Mutating a minibinder against UniProt B1L550

The surface this binder covered on its target, the protein with UniProt accession B1L550, consisted of a helical face with hydrophobic side chains set among charged ones, an exposed strand edge and several neighbouring loops. All structures and binding effects described here were predicted by computation, and none was measured in an experiment.

Target sequence: MRLPEELLERARDIHSEAPSHRIKLDRVGSFGLKVPVEFKGFLLLAEADVWVSLPEGRRGVDLSRQVEAIYELSNPPKDPFSLCREAAISLLEKLNYADSSGVSIRFDAPLQDGESLKYYGVEISSIASDEIINKIRVEILGMTACPCTAELIRAYKSSEIAATHTQRSLGILEVSTKAEHPDPDKLASIIERAMSSPLRTYTKRPDEGGLVIRSLSNARLAEDVVREMIHLFLEEFGHLPEDTHILAAVRSMESVHMHDIYAERSFSLDEIRKEISSH

Starting minibinder, 94 residues: GEIRVTVEIEKDGKRIRFVYVFTSPEELEKALKEIERVIRRSGADRVRITVEASSEEEAERLADELRELAERLGYDEIEVTREGNRFTVEAERE

Predicted complex (target, then binder):
């Protein structure tokens, strides 16, 4: 049933009224939208959230205009990073009563893995006001091997046995910057290179043996995985603005424990450079 | 070298500023296309684009490209100022 358009002339515009309680709101939006994106030649289904700020003198947000804004930009499907930044700017322009807007987009990014694909998690956001702040979070699984157990076993039989426990570990890099979003593949590569070994979608036995040997040869504490991620990040992205903020973390699903191990460091580029130069 | 592009758009007194930092020509071409789309959709009254290029030759080429972009978008008051490797394009319309 579609109501007559003429009713718009007789009905109050509830959204433009002043509210009974003049309290501003920081985020009013539409969350969990399905949007198509194109990433490295793949057509992917992403999930998006869109929001704007609401001043104390305005009762409501034109929520349909928020949804319209991002869907207009998503047809035809395009690069999720451009979509994210452009949608944030468009929201702020279309909803001119807002002081700020935000867009987040989540998807699983494909990564070539021999003759197959593997996937890693990507979440991006753009928050627009008098400037724009872009954030990206990348999560990818790798393999870690415990160096403490490896050393103990090596000492046990004078190198007759080369062994230690290995486990999947989730690596995390999160970057917040005034520049455009960093390349997620480069962030994923940094995480994988910091691990004892990457994970594969599948292996045949000779390749699996090599993977295990590689992990044993690169045994690392979770703390040192985080330190290596930071080192590699600075080599690749040291050119970003000095107030760029980074979080580097590892959650290791230790195969010999009922619980996980976690290590994390957050910093700005300015902060970490001062720290490193002081030693 | 490194190229830094700062874009400021203004509509009805509301200003938005965003930044690009790259080291490759491919990134620059993608950024210029995004900048054009953003400005076109904004209907901005005033635009300022500041570029810190890697050389004077590159600065002149980019200044020419950005002036042409502003013309395509319908701006009728376009001013380009340059200081070495840095230039600013200011465009206005009613």
């Amino acid at each position: 049933m579609r109501l007559p358009e003429e009713l718009l002339e007789r009905a109050r515009d509830i959204h433009s009224e002043a509210p009974s309680h003049r309290i501003k709101l920081d985020r009013v939006g539409s969350f969990g939208l399905k949007v198509p994106v194109e990433f490295k030649g793949f057509l992917l289904l992403a999930e998006a959230d869109v929001w704007v700020s609401l001043p104390e003198g305005r009762r409501g947000v034109d929520l349909s205009r928020q949804v319209e804004a991002i869907y207009e930009l998503s047809n035809p499907p395009k690069d999720p990073f451009s979509l994210c930044r452009e949608a944030a700017i468009s929201l702020l322009e279309k909803l001119n009563y807002a002081d700020s807007s935000g867009v987040s987009i989540r998807f699983d990014a494909p990564l070539q893995d021999g003759e197959s694909l593997k996937y890693y998690g990507v979440e991006i956001s753009s928050i627009a006001s008098d400037e724009i702040i872009n954030k990206i979070r990348v999560e990818i699984l790798g393999m870690t091997a415990c160096p403490c157990t490896a050393e103990l076993i090596r000492a046990y039989k004078s190198s007759e046995i080369a062994a230690t426990h290995t486990q999947r570990s989730l690596g995390i890099l999160e970057v917040s910057t005034k520049a455009e979003h960093p390349d997620p593949d480069k962030l994923a590569s940094i995480i994988e290179r910091a691990m004892s070994s990457p994970l594969r979608t599948y292996t045949k036995r000779p390749d699996e043996g090599g993977l295990v040997i590689r992990s044993l040869s690169n045994a690392r504490l979770a703390e040192d995985v985080v330190r290596e991620m930071i080192h590699l990040f600075l080599e690749e992205f040291g050119h970003l603005p000095e107030d760029t903020h980074i979080l580097a973390a590892v959650r290791s699903m230790e195969s010999v424990h009922m619980h996980d191990i976690y290590a994390e460091r957050s910093f700005s580029l300015d902060e970490i450079r001062k720290e490193i130069s002081s030693h | 070298g490194e190229i830094r592009v700062t874009v400021e758009i203004e509509k009805d007194g509301k200003r938005i500023r965003f930044v690009y930092v790259f080291t490759s020509p491919e990134e620059l071409e993608k950024a210029l296309k995004e900048i054009e789309r953003v400005i076109r959709r904004s209907g901005a009254d005033r635009v300022r684009i500041t570029v810190e290029a890697s050389s004077e030759e590159e600065a002149e080429r980019l200044a020419d490209e950005l002036r042409e972009l502003a013309e395509r978008l319908g701006y009728d008051e376009i001013e380009v100022t340059r200081e070495g490797n840095r230039f600013t394009v200011e465009a206005e319309r009613e």

At the start, the binder's second strand made backbone hydrogen bonds from Arg17 to target Asp130 and Ile132, and from Val21 to target Glu180. Its first helix lay against the helical face, with Glu34 and Arg37 forming salt bridges to target Arg85 and Glu86, respectively. In each round, a script chose mutations and applied them to the running best.

1. The I16V+E34L+S42Y variant was predicted to engage the target far less strongly than the starting design did. Binder Ile16 had rested on target Leu92, Ser42 had grazed Glu93, and Glu34 had bonded to Ser82 and Arg85. Leucine cannot make those polar interactions, which may have mattered, but the variant could not be placed reliably enough to tell. The starting design stayed.

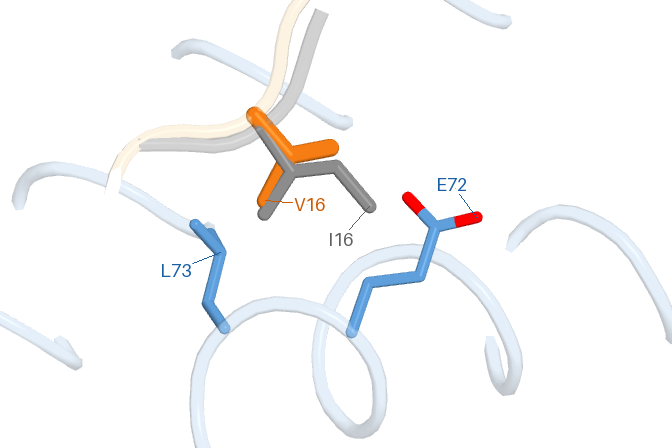
I16V near target Glu72 and Leu73, with the old binder laid onto the new pose, the old side chain gray, the new one orange and target residues blue. The close-ups each come from a single predicted structure, whose polar contacts are dashed; some don't hold up in repeat predictions, and the text doesn't count them.

2. With V19E+V21R+V38I+S42K in the binder, predicted affinity rose. Binder Glu19 packed against target Lys178 and Ala179, which valine had only brushed, and paired its backbone with Glu180. Arg21 added contact with target Pro241 and a hydrogen bond to the His239 backbone. On the helix, Ile38 reached target Glu86 as well as Ile89, and Lys42 settled against Glu93. Broader coverage probably outweighed binder Ile16 leaving target Leu92. All four mutations were carried forward.

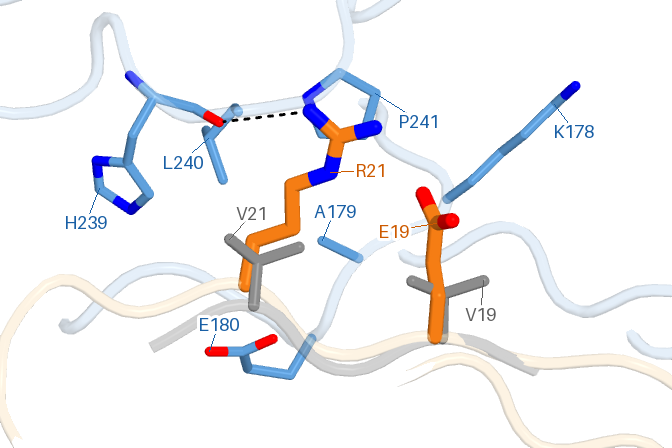
V21R and V19E beside target Lys178, Ala179, Glu180, His239 and Pro241.

3. The modelled outcome of R21T+K42A was a less stable complex. Binder Thr21 kept the backbone bond to target Glu180 and still touched His239, but lost Ala179, Pro241 and the His239 hydrogen bond. Ala42 hardly reached target Glu93. Either shortening could have been responsible, and renewed contact with target Leu92 did not rescue the pair.

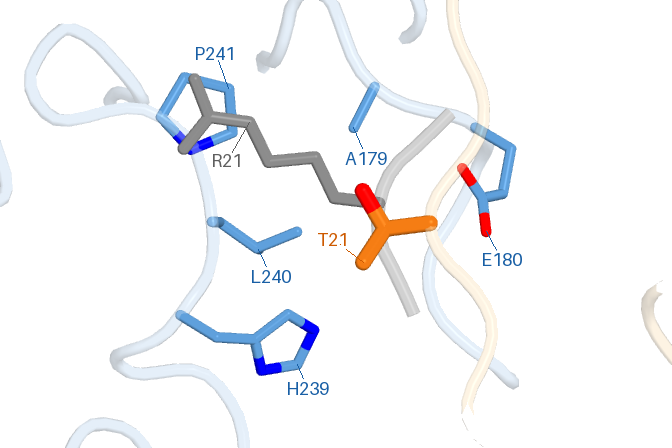
R21T with target Ala179, Glu180, His239 and Pro241.

4. What E19I+R21T did, basically, was reduce predicted binding. Binder Ile19 held on to target Lys178 but gave up Ala179 and the backbone pairing with Glu180, while Thr21 retained only its backbone bond to Glu180. This end of the strand seemed to have loosened its grip on the target loops, and the round 2 design remained the running best.

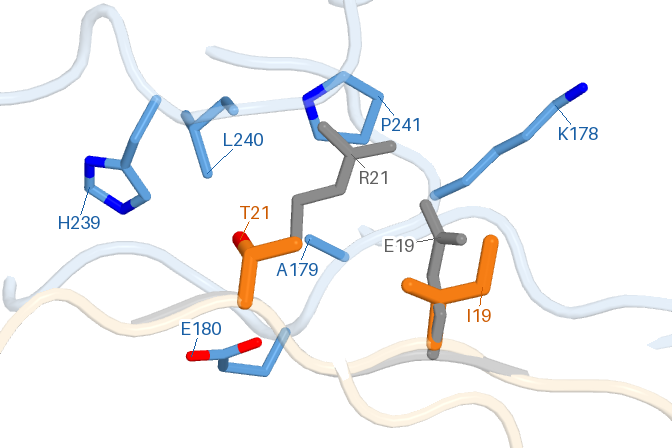
R21T and E19I facing target Lys178, Ala179, Glu180 and His239.

5. The E19L+K42F variant engaged the target more strongly in the predictions than the running best did. Binder Leu19 kept target Lys178 and Ala179, though without the Glu180 pairing. Phe42 covered target Ile89 as well as Glu93, plausibly burying hydrophobic surface that lysine had left open. Elsewhere, binder Lys11 gained a salt bridge to target Glu93, Lys14 and Ile16 engaged Leu92, and Arg21 lost its packing against His239. Both mutations were kept.

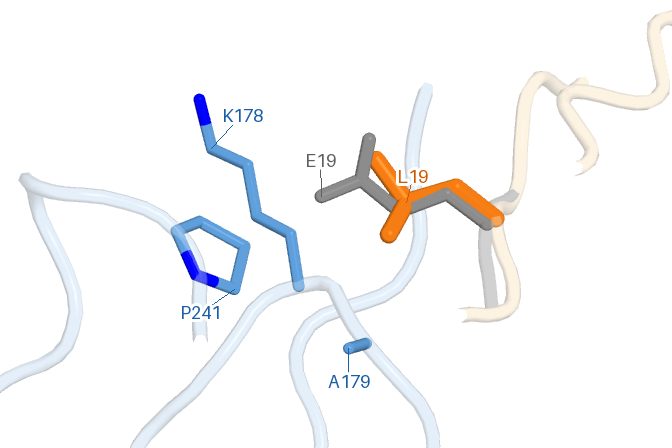
E19L next to target Lys178, Ala179 and Pro241.

6. When R21V+E27K+R41M went into the binder, computed affinity roughly held. Binder Val21 packed against target Ala179 and His239, replacing arginine's Pro241 contact and His239 hydrogen bond. Met41 traded a salt bridge with target Glu72 for packing that extended from Leu73 to Glu86, Ile89 and Ser90. Lys27 brought a positive charge near target Lys186. Gains and costs may have cancelled, and nothing was carried forward.

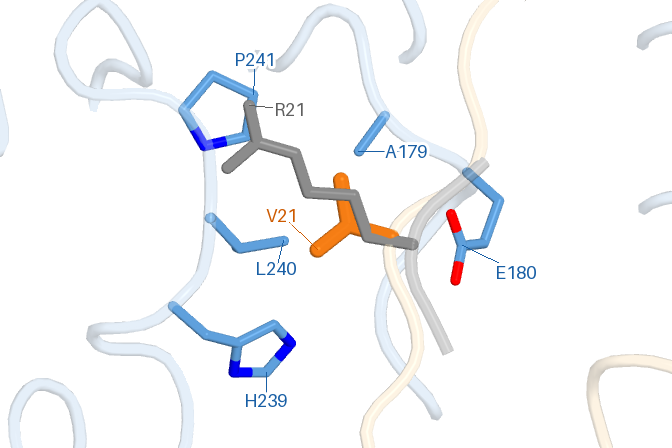
R21V among target Ala179, Glu180, His239 and Pro241.

7. The predicted outcome of I38V+R41M+F42L was a greatly destabilized complex. Binder Ile38 and Phe42 had both pressed on target Ile89, and Arg41 had paired with Glu72. Shrinking both hydrophobic side chains may have left Ile89 poorly covered, but no trustworthy pose emerged to confirm that. The set was dropped.

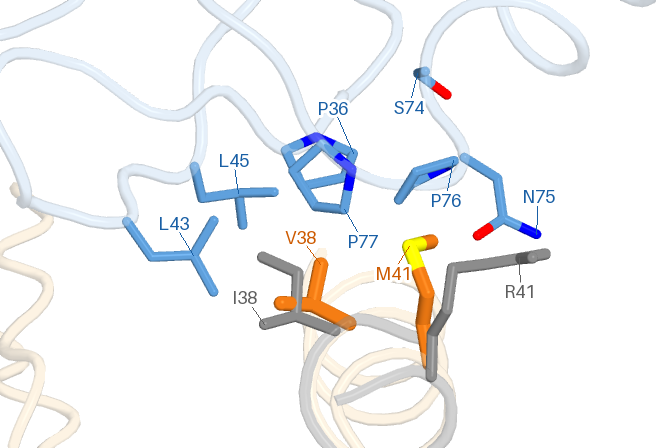
R41M and I38V, with the old binder laid onto the new pose, near target Pro36, Leu43, Leu45 and Ser74 to Pro77.

8. What K14R+R41L did was reduce modelled binding slightly. Binder Arg14 kept lysine's hydrogen bonds to the backbone of target Asn96 and Ala98, but not the one to Leu92. Leu41 touched target Leu73 and Glu86 and could not pair with Glu72. Binder Ile16 also moved from target Leu92 to Ile89 and Glu131, while Phe18 lost Ile89 and Leu19 lost Ala179. The running best was unchanged.

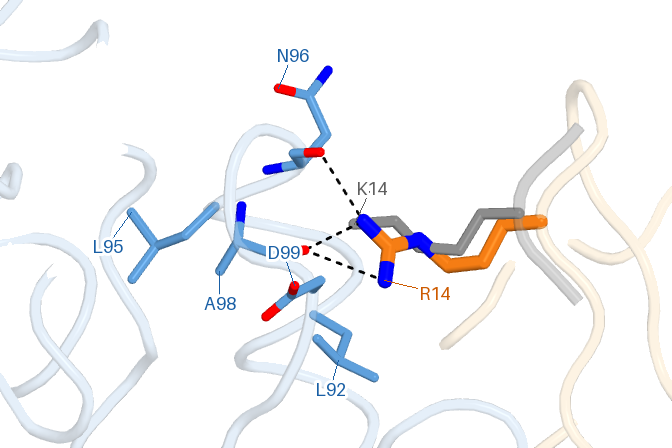
K14R alongside target Leu92, Asn96, Ala98 and Asp99.

9. The R41L variant was predicted to engage the target less strongly than the running best did. On its own, binder Leu41 again swapped the salt bridge to target Glu72 for contact with Glu86, and binder Phe18 again left target Ile89. That was apparently a poor trade, and it was not kept. Since round 8 differed only by K14R and lost less, Arg14 seemed modestly helpful.

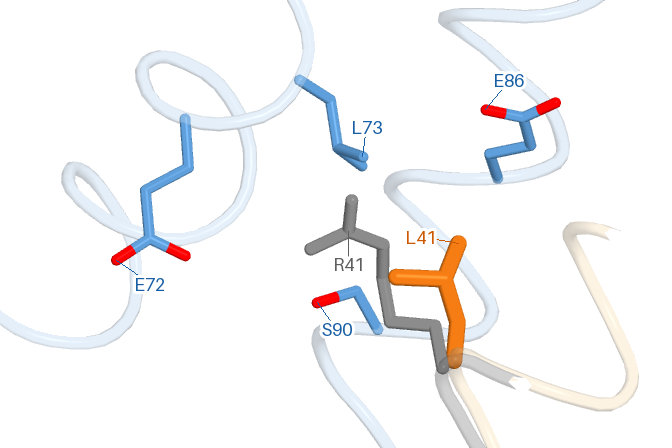
R41L with target Glu72, Leu73, Glu86 and Ser90.

10. With L19F+R41M+F42K in the binder, expected affinity fell sharply. The mutations removed binder Leu19 from target Lys178 and Ala179, Arg41 from Glu72, and Phe42 from Ile89. A ring at 19 may have been too bulky, or the ring at 42 may have been missed. With the variant's placement uncertain, neither idea could be checked, and the round 5 design stayed.

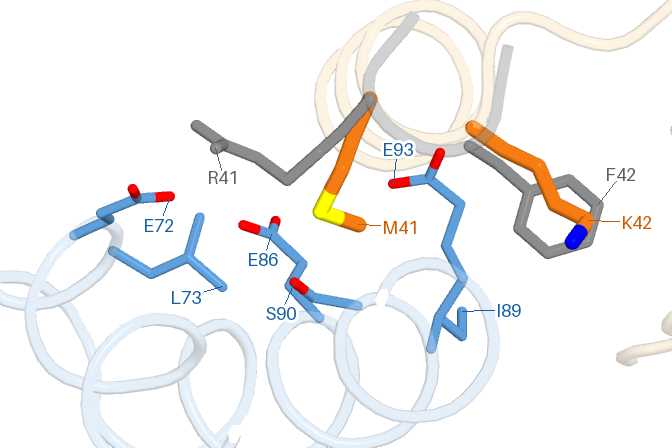
R41M and F42K with target Glu72, Leu73, Glu86, Ile89 and Glu93.

11. The computed outcome of K14R+R21V was a more stable complex. Binder Arg14 lay against target Leu92 instead of bonding to its backbone, and still bonded to Asn96 and Ala98. Arginine suits such a site because its stem can pack while its tip donates hydrogen bonds. Val21 gave up target Pro241 and the His239 bond to nestle against Ala179 and His239, and binder Arg4 took over bonding to the His239 backbone. The pair became part of the running best.

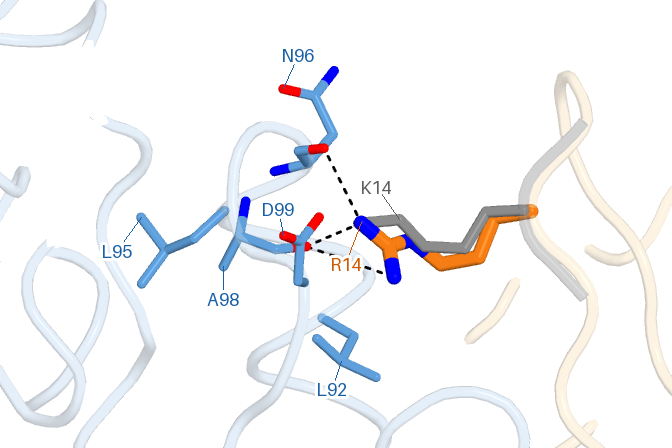
K14R with target Leu92, Leu95, Asn96 and Ala98.

12. What K11R+R14F+K30H+I38Y+R41M did, basically, was cut predicted binding severely. No dependable pose was found, so only the old contacts offered clues. Phenylalanine could not replace binder Arg14's hydrogen bonds to target Asn96 and Ala98, and Tyr38 may have crowded target Glu86 and Ile89. The binder's salt-bridge partners for target Glu93 and Glu72 changed too, so blame could not be assigned. All five were discarded.

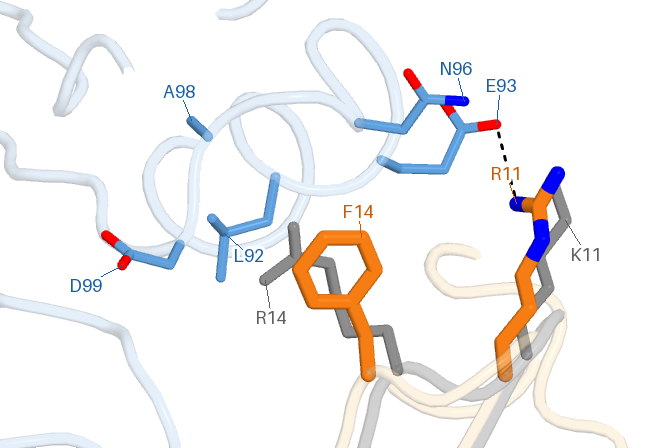
R14F and K11R near target Leu92, Glu93, Asn96 and Ala98.

13. The R14K+V21R+F42T variant was modelled as engaging the target far less strongly than the running best did. Binder Lys14 kept arginine's contacts, and Arg21 reclaimed the bond to target His239 from binder Arg4. Thr42 touched target Glu93 but lost Ile89, and binder Lys11 lost its salt bridge. This rejected variant was simply the round 5 design plus F42T, so the size of the drop pointed toward the missing phenylalanine.

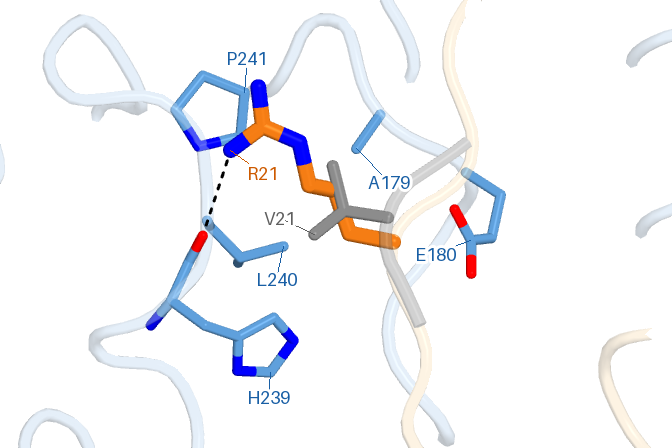
V21R beside target Ala179, Glu180, His239 and Pro241.

14. When E27K+A31I+R41M+V47I+L66F went into the binder, predicted affinity rose slightly. Binder Met41 again exchanged the salt bridge to target Glu72 for a stretch across Leu73, Glu86, Ile89 and Ser90. Lys27 just grazed target Glu180, and Arg4 lost its bond to His239. Binder positions 31, 47 and 66 had no consistent target contact before or after, so any effect presumably came through the binder's own packing. All five were carried forward, their separate contributions unknown.

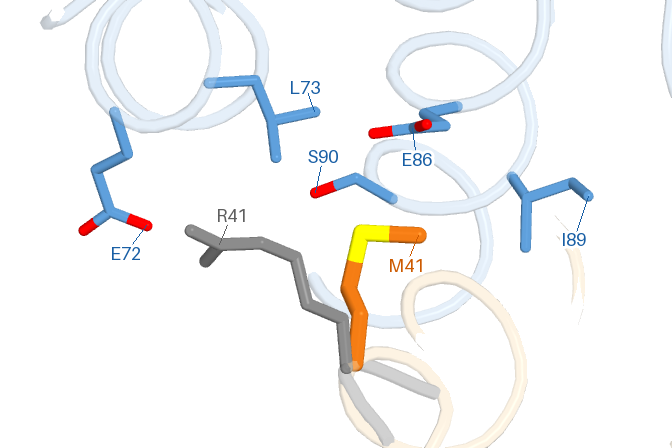
R41M among target Glu72, Leu73, Glu86, Ile89 and Ser90.

15. The modelled outcome of M41L+D45T was a complex of about unchanged stability. Binder Leu41 kept target Leu73 and Glu86 but fell short of Ile89 and Ser90, and position 45 stayed out of the interface. Binder Ile16 shifted from target Leu92 to Ile89 as Phe18 left it, and Arg4 regained His239, which perhaps compensated. Neither mutation was adopted.

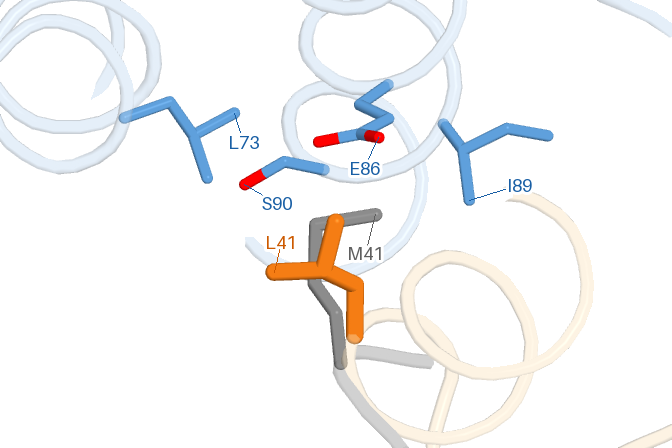
M41L with target Leu73, Glu86, Ile89 and Ser90.

16. What K30Q+M41L did was leave predicted binding about where it was. Binder Leu41 showed the same shorter reach, with similar shifts around it, and Arg14 added a hydrogen bond to the target Leu92 backbone. Gln30 only skimmed target Asp79 and Ser82, where lysine had no lasting contact, so there was probably little to gain or lose there. The running best stood.

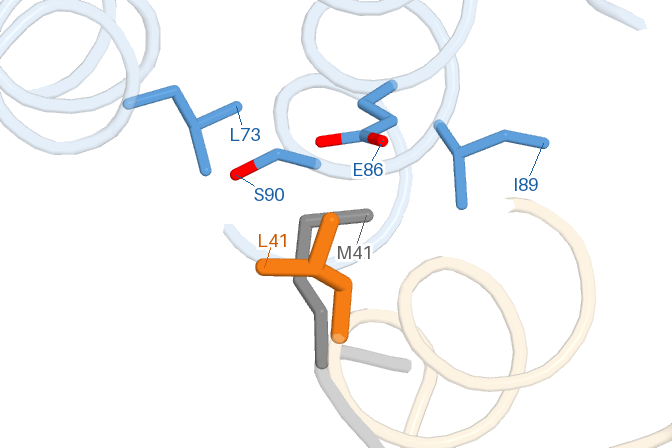
M41L facing target Leu73, Glu86, Ile89 and Ser90.

17. The I9F+M41L variant was predicted to engage the target less strongly than the running best did. Binder Phe9, on the first strand, packed against target Ile89, which isoleucine had scarcely reached. Meanwhile binder Phe18 and position 41 lost Ile89, and both Arg14 and Ile16 lost their packing on target Leu92. Since M41L had been tolerated in rounds 15 and 16, the new ring was the likelier cause, perhaps by crowding its neighbours. The pair was dropped.

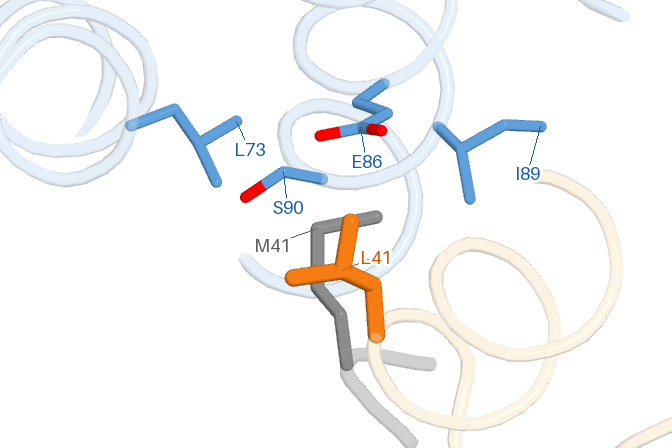
M41L beside target Leu73, Glu86, Ile89 and Ser90.

The overall best was the round 14 design, which had a confidently modelled interface and was predicted to bind far better than the start. It carried K14R+V19L+E27K+A31I+V38I+R41M+S42F+V47I+L66F.

Final sequence: GEIRVTVEIEKDGRRIRFLYVFTSPEKLEKILKEIERIIRMFGADRIRITVEASSEEEAERLADEFRELAERLGYDEIEVTREGNRFTVEAERE

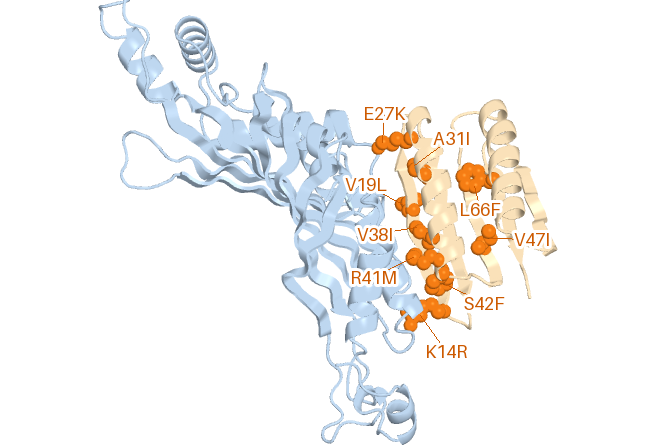
The whole final complex, with the target pale blue, the binder pale orange and side chains that differ from the start as orange spheres.

For this target, the predictions favored a binder strand anchored through its backbone, with Arg17 bonding to target Asp130 and Ile132, and positions 19 and 21 to Glu180. Along that strand they favored arginine at 14, bonding to the backbone of target Asn96 and Ala98, and modest hydrophobic side chains, Leu19 and Val21, against target Lys178, Ala179 and His239. Between these, binder Ile16 and Phe18 covered target Ile89, Leu92 and Ile132.

On the binder helix, they favored covering target Ile89 with isoleucine at 38 and phenylalanine at 42. Around that patch, binder Glu34, Arg37 and, from the first strand, Lys11 supplied opposite charges to target Arg85, Glu86 and Glu93. Position 41 depended on context: methionine packed most broadly, while leucine roughly matched it in one background and trailed arginine in another. The predictions argued against small side chains at 42, threonine at 21, removing the polar groups at 14 or 34, and aromatic rings at 9, 19 or 38, although each of those changes was tested only alongside other mutations.